The target is large ribosomal subunit protein uL14c.

Target sequence: MIQPQTYLNVADNSGARELMCIRIIGASNRRYAHIGDVIVAVIKEAVPNMPLKRSEVVRAVIVRTCKELKRDNGMIIRYDDNAAVVIDQEGNPKGTRIFGAIARELRQLNFTKIVSLAPEVL

Starting minibinder: GRREEIERRAERLREFMAEQMEKFKRFFEEDVRENGDSPELRREYEEFARELREEFQERLEEIERQ

Predicted starting complex, target first:
């Protein structure tokens, strides 16, 4: 489950490798973050010599979660990790590539640029 | 010299810290506009602000040990 203090992998080539969730934006912060939620996070690990740096505060969108997701057709899906994509204030990815699968729910939540960059949408 | 380089690195880190604290403050202000101000929200933001300051303090101490 994703909540404040949860560590997340970064599923893009923005330069961040690992984030820690600080807060879930836009809703009561008494709940867990789900696919498509935007979080405020701190970069805990970053690629050297890239614009994003350790301890930088960023926004990110959840693109994978280990928590089981039950879809309307009764299917249950679960990803191998908790992962996020770093975004700007407009919701556009800061990186140019997305790594691994991302949840198809992101399309209906208007993260169309992120979906277009993903190699696999499940 | 080496002492001057350590001081330059520390100053750059303090500037970066100030930038991140200000960015965090703007995120807090946006959250207040969308969700309303509350003692619970303020306490959560104060806790994270404290954690972020502690992280930067540790990084400054690492520079000084070099």
């Amino acid at each position: 489950m994703i909540q404040p203090q949860t560590y997340l992998n970064v599923a893009d080539n923005s330069g961040a490798r690992e984030l820690m969730c600080i807060r879930i934006i836009g809703a009561s912060n008494r709940r867990y973050a789900h696919i498509g939620d935007v979080i405020v996070a701190v970069i805990k690990e970053a690629v050297p010599n890239m614009p994003l740096k350790r301890s930088e505060v960023v926004r990110a969108v959840i693109v994978r979660t280990c928590k089981e997701l039950k879809r309307d057709n009764g299917m249950i899906i679960r990803y191998d990790d908790n992962a996020a994509v770093v975004i700007d204030q407009e919701g556009n990815p800061k990186g140019t590539r997305i790594f691994g699968a991302i949840a198809r729910e992101l399309r209906q939540l208007n993260f169309t640029k992120i979906v277009s960059l993903a190699p696999e949408v499940l | 010299g080496r002492r001057e380089e350590i001081e330059r690195r520390a100053e750059r880190l303090r500037e970066f810290m100030a930038e991140q604290m200000e960015k965090f403050k703007r995120f807090f202000e946006e959250d207040v506009r969308e969700n309303g101000d509350s003692p619970e929200l303020r306490r959560e933001y104060e806790e994270f602000a404290r954690e972020l300051r502690e992280e930067f303090q540790e990084r400054l101490e690492e520079i000084e040990r070099q």

All structures and binding outcomes here are computed predictions, and none has been measured in an experiment.

Trial 1 makes the substitutions Q20V+K23L in the binder's first helix, and the predicted effect is strongly negative. In the starting design, Q20 and K23 hydrogen-bond to the backbone of target V57, and K23 forms a salt bridge with target E56. Valine and leucine side chains can do neither, which may be why the variant cannot be placed reliably on the target. The starting design remains the template, the best design so far.

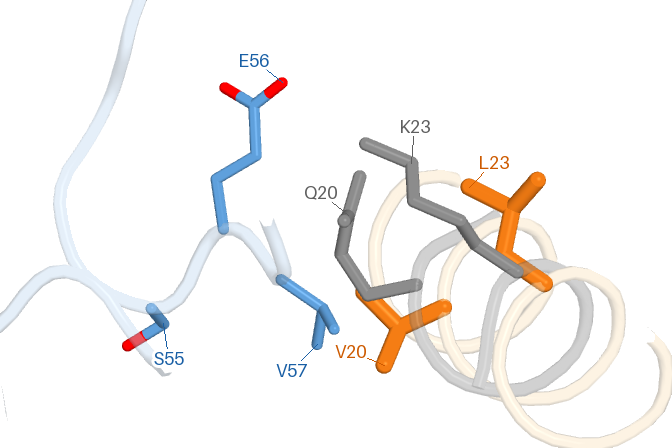
Q20V+K23L laid onto the earlier pose, with old side chains in gray, new ones in orange and target S55, E56 and V57 in blue. Only one of the repeated predictions is pictured each time, with dashes for its possible hydrogen bonds; some don't hold up in repeat predictions, and the text doesn't count them.

Trial 2, Y45E+E51G in the second helix, ranks about level with the template and is not kept. The binder gives up the packing of Y45 against target R23 and the hydrogen bond from E51 to target Q5, while its D31 gains contact with target I25. Neither lost interaction appears essential.

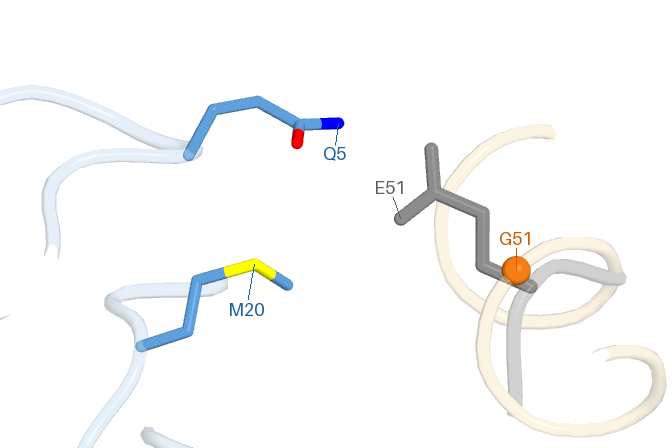
E51G beside target Q5 and M20.

In trial 3, D31E leaves the modelled interface about as good as before. The longer acid keeps the salt bridge from the first helix to target R23 and also lies against that arginine. Either length seems to serve, and the template retains D31.

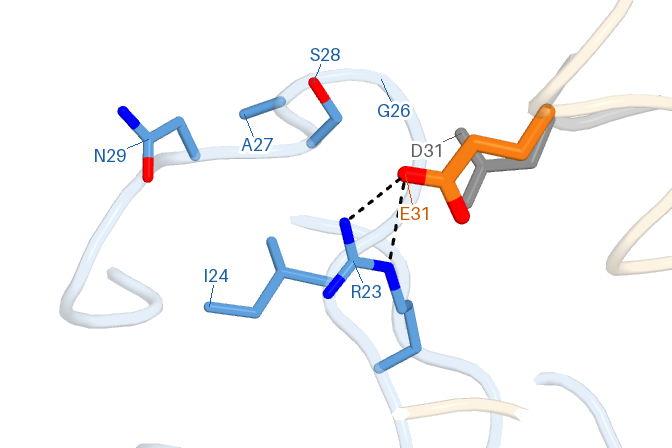
D31E with target R23, I24 and the loop from G26 to N29.

Trial 4 introduces E55D, which is computed to be unfavorable. From the second helix, aspartate still pairs with target K44 and hydrogen-bonds to target S55, but it loses the glutamate's packing against that serine. Since the charge is unchanged, the shorter reach is the likely cost.

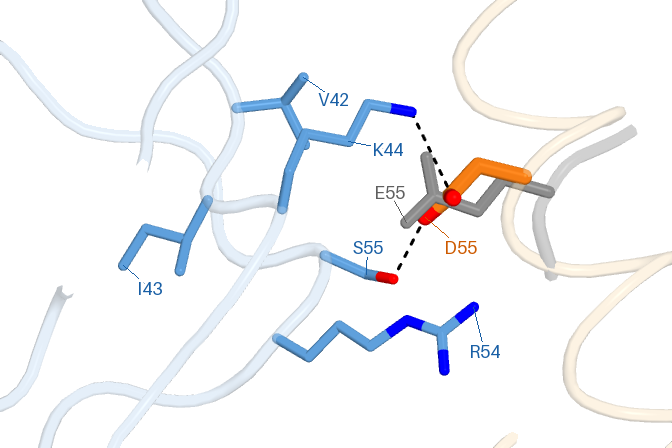
E55D near target K44, R54 and S55.

For N35S, in trial 5, the predicted effect is neutral. The binder's asparagine rests against target G26, whereas serine meets S28 in the same loop. A small polar replacement seems to be tolerated at this end of the first helix, but it is not adopted.

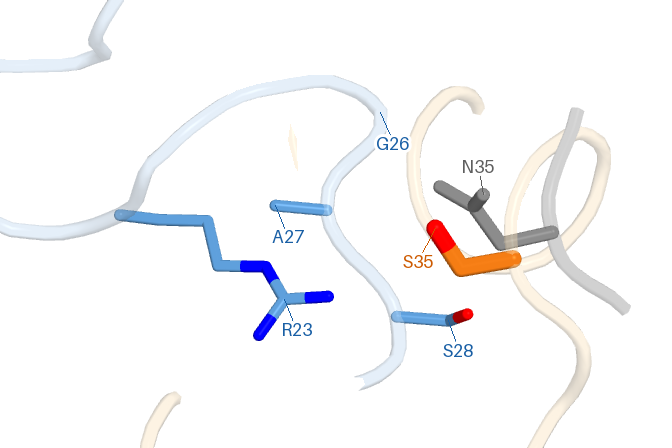
N35S next to target G26, A27 and S28.

With F27V in trial 6, the modelled interface improves. The phenylalanine on the first helix lay against target V40, V57 and R59, while valine touches target V40 and R23. Binder D31 now packs against that same R23, and binder E34 forms a salt bridge with it and touches target G26. The smaller side chain may let the helix settle around the arginine, outweighing losses at binder E44, E51 and E55. F27V enters the template.

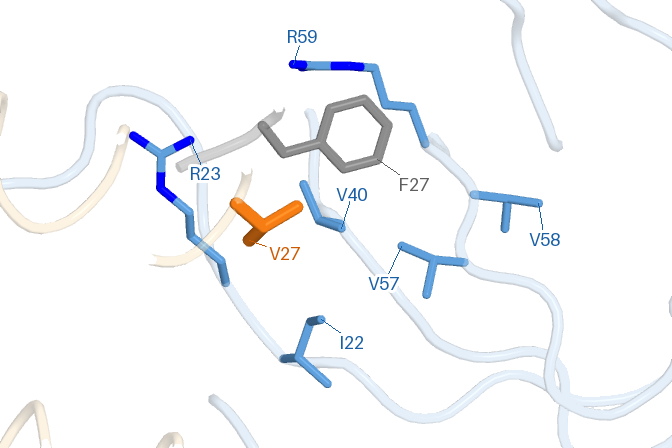
F27V among target R23, V40, V57 and R59.

Trial 7, N35H, ranks far lower than the new template. Asparagine only grazes target A27 and S28, whereas histidine packs against target S28 and N29 and hydrogen-bonds to the S28 backbone. Meanwhile, binder E34 stops packing against target G26. The ring may disturb the fit along this loop, though the contacts hardly explain so large a drop.

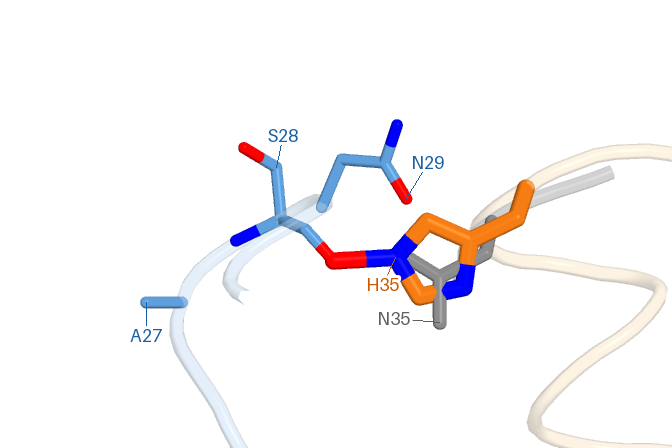
N35H alongside target A27, S28 and N29.

Trial 8 combines F16H+E34R, and the modelled interface deteriorates sharply. In the template, F16 lies against target K53 and E56, and E34 engages target R23 and the G26 backbone. The variant has no dependable docked position. An arginine facing target R23 plausibly brings repulsion, but the more polar side chain at binder position 16 could also contribute.

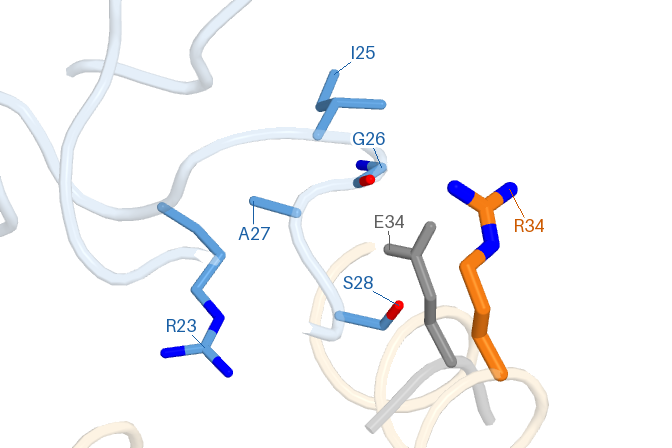
E34R with target R23 and the loop from I25 to S28.

Q20Y+E34Y, in trial 9, is computed to be highly unfavorable. The substitutions replace the glutamine that bonds to the backbone of target V57 and the glutamate that pairs with target R23, and no convincing binding arrangement emerges. Bulky, uncharged rings may suit these polar sites poorly, although their separate effects are unknown.

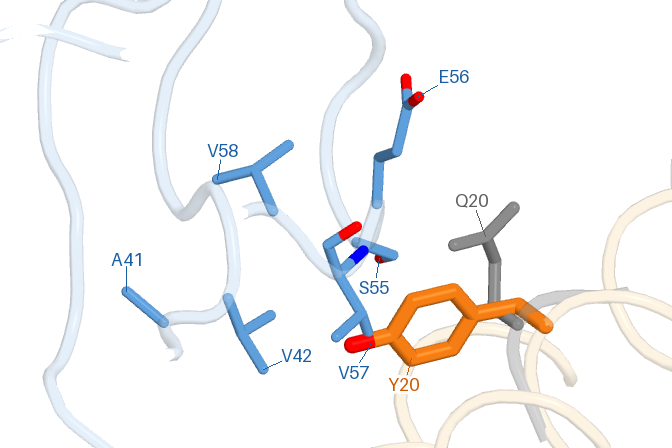
Q20Y laid onto the earlier pose, near target V42, E56 and V57.

In trial 10, Q20K+R59E has a strongly negative predicted effect. On charge alone the pair looks sensible, putting a lysine near target E56 and an acid near target R54. Yet the binder's placement becomes uncertain. Binder Q20 and R59 had donated hydrogen bonds to the target backbone at V57 and R54, respectively, so geometry may matter more here than matching charges.

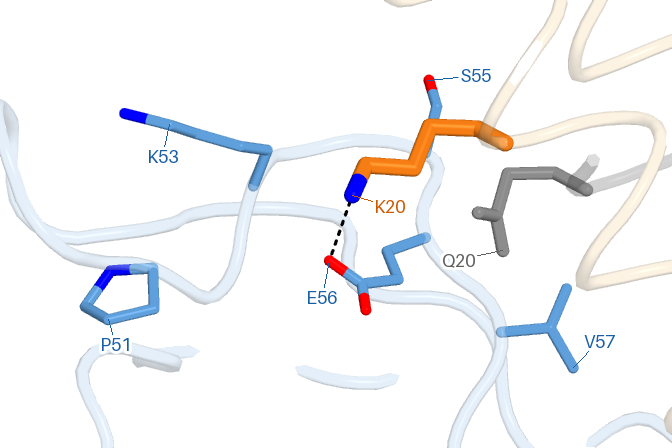
Q20K near target K53, E56 and V57.

Trial 11 makes F24L, and the design ranks higher. Leucine on the first helix packs against target I22, just as phenylalanine did. Around it, binder Y45 also reaches I22 and binder E51 pairs with target K44, while binder F48 leaves target P4. A smaller hydrophobic side chain may give its neighbors room to close around I22. F24L joins F27V in the template.

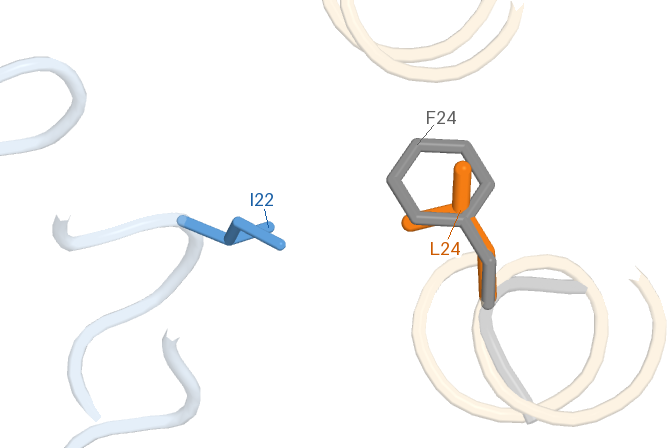
F24L against target I22.

Trial 12 applies N35H to this updated template, and the predicted effect is negative. Here the asparagine touches target N29 and hydrogen-bonds to its backbone, while histidine merely brushes target R23 and S28. Salt bridges from binder E30 to target R23 and from binder E51 to target K44 also disappear. Histidine has now fared poorly in two backgrounds, suggesting that its ring fits awkwardly beside this loop.

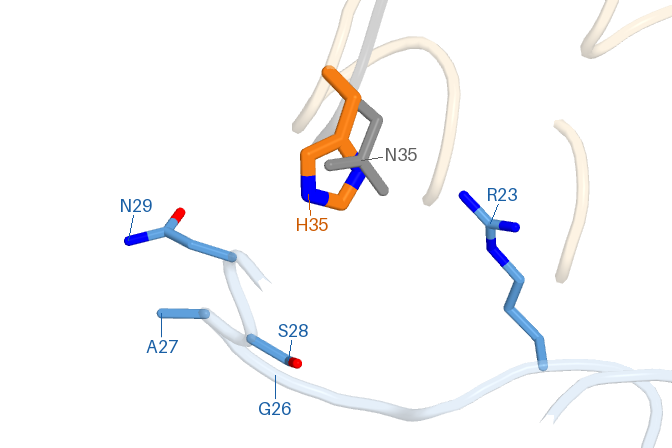
N35H with target R23 and the loop from G26 to N29.

The modelled interface deteriorates with F48N+E62Q in trial 13. Binder F48 covers target Q5, M20 and I22, and asparagine trades that packing for a hydrogen bond to the I22 backbone. The binder shifts, and its E30 and E34 lose their salt bridges to target R23, although others form. Binder position 62 makes no lasting contact before or after, so the missing ring is the likelier cause.

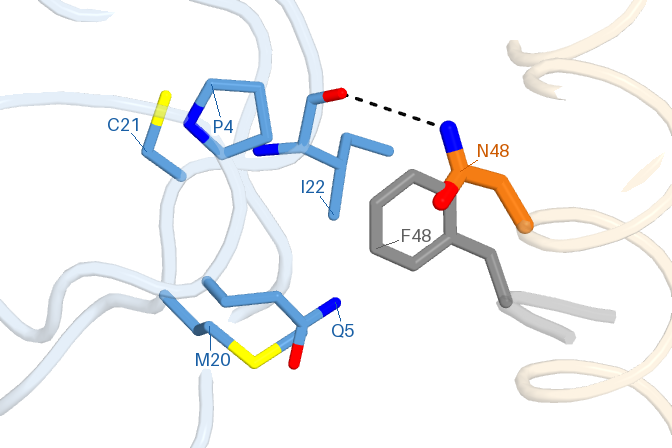
F48N beside target Q5, M20 and I22.

Trial 14, L24F+F48Y, ranks lower. Both positions keep their target partners, but binder Y45 loses target I22 and binder N35 loses target N29. Because L24F undoes an earlier gain, the reversal could account for the drop, and the effect of tyrosine alone remains open.

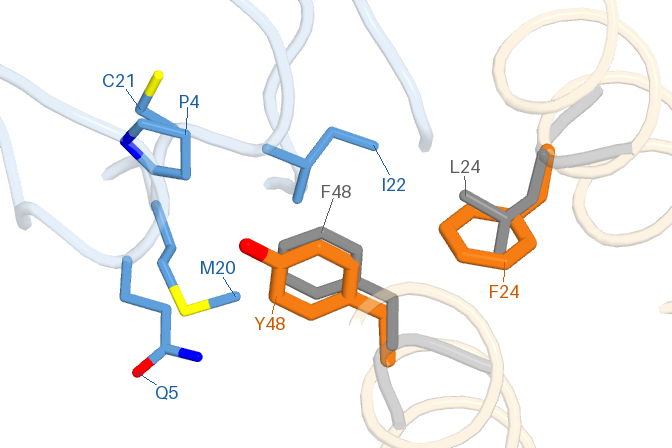
L24F+F48Y around target Q5, M20 and I22.

Trial 15 pairs F16K+N35L, which is computed to be very unfavorable. Lysine gains a salt bridge to target E56 but gives up the ring's packing against target K53 and E56. Leucine touches target S28 and cannot make the asparagine's hydrogen bond to target N29. Binder L24 and Y45 also come away from target I22, so either substitution may be unsettling the hydrophobic center.

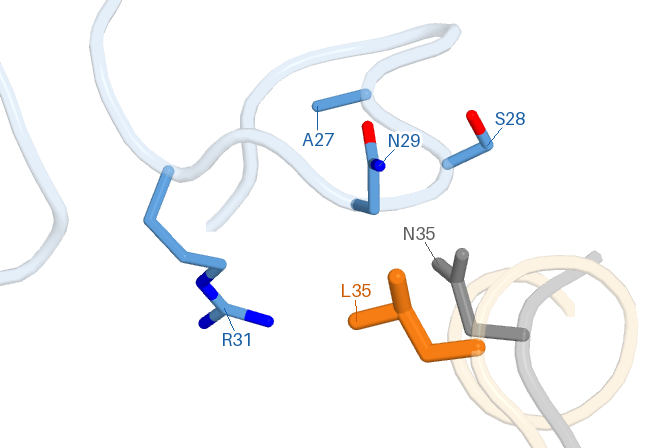
N35L near target A27, S28 and N29.

For K23R+R59Q, in trial 16, the predicted effect is positive. The binder's new R23 preserves the lysine's interactions with target E56 and V57. Binder Q59 keeps the hydrogen bond to target S55 but not the one to the R54 backbone, and binder E58 now forms a salt bridge with target R54. Binder N35 also gains a hydrogen bond to the backbone of target A27. Removing a positive charge near R54 may help, but neither substitution is tested alone. Both pass into the template.

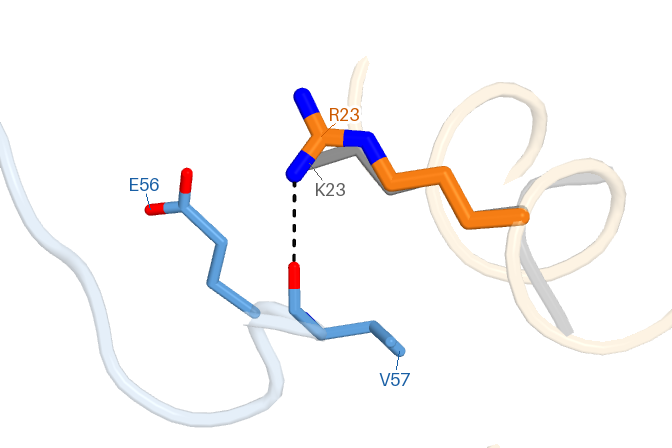
K23R with target E56 and V57.

Trial 17, E11R, ranks about the same as the template and is left out. Neither side chain at this first-helix position stays in touch with the target, which probably explains why reversing the charge matters so little. Binder N35 loses its bond to target A27 at no evident cost.

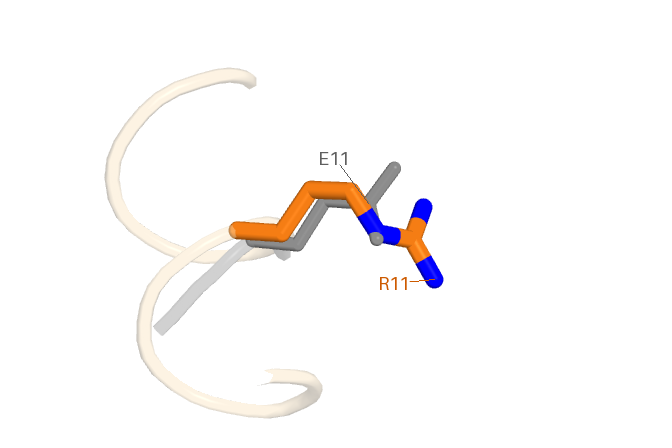
E11R, with no target residue close enough to be drawn.

In trial 18, E44D is computed to be neutral, and the template keeps E44. The shorter acid on the second helix no longer forms a salt bridge with target R30, while binder E55 gains packing against target K44. The R30 pairing appears dispensable, or at least easily offset.

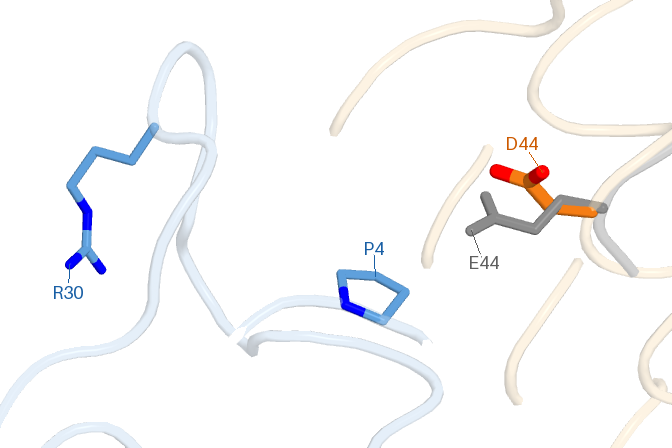
E44D near target P4 and R30.

The best design overall carries K23R+F24L+F27V+R59Q. It ranks far higher than the starting design, and its interface is predicted with confidence.

Final sequence: GRREEIERRAERLREFMAEQMERLKRVFEEDVRENGDSPELRREYEEFARELREEFQEQLEEIERQ

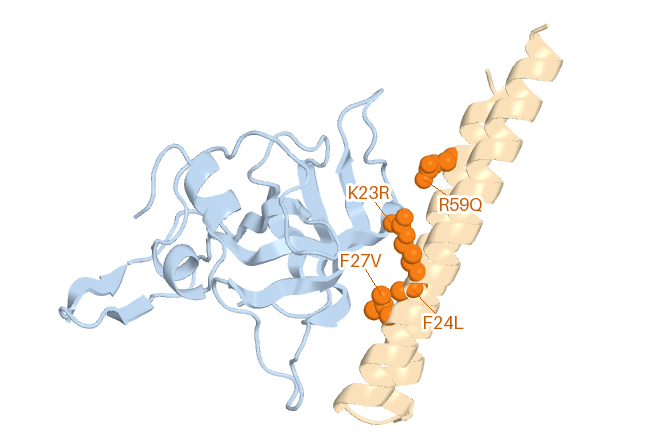
The whole final complex, with the target in pale blue, the binder in pale orange and the side chains that differ from the start as orange spheres.

Against this target, the predictions favor a hydrophobic center with carefully sized side chains. On the binder's first helix, leucine at 24 and valine at 27 each outrank phenylalanine, meeting target I22 and V40, respectively. On the second helix, Y45 and F48 add to the cover over target I22, and the aromatic ring at 48 appears worth keeping.

Around that center, the favored design meets the target's charges and exposed backbone. Binder F16 lies against target K53 and E56, while binder Q20 and R23 hydrogen-bond to the backbone of target V57, with the arginine also pairing with E56. Acids at binder positions 30, 31 and 34 surround the target's own R23. Glutamate is preferred to aspartate at binder position 55, facing target K44 and S55, and binder E58 and a neutral Q59 sit well beside target R54 and S55. Binder position 35 does best with a small polar side chain, such as asparagine or serine.

The predictions argue against histidine at 35 and a shorter acid at 55. Every variant that replaces binder F16, Q20 or E34 also ranks far lower, though each carries a second substitution, so the blame cannot be assigned to one position. A new hydrogen bond or salt bridge is no guarantee of better predicted binding, especially when packing is lost elsewhere.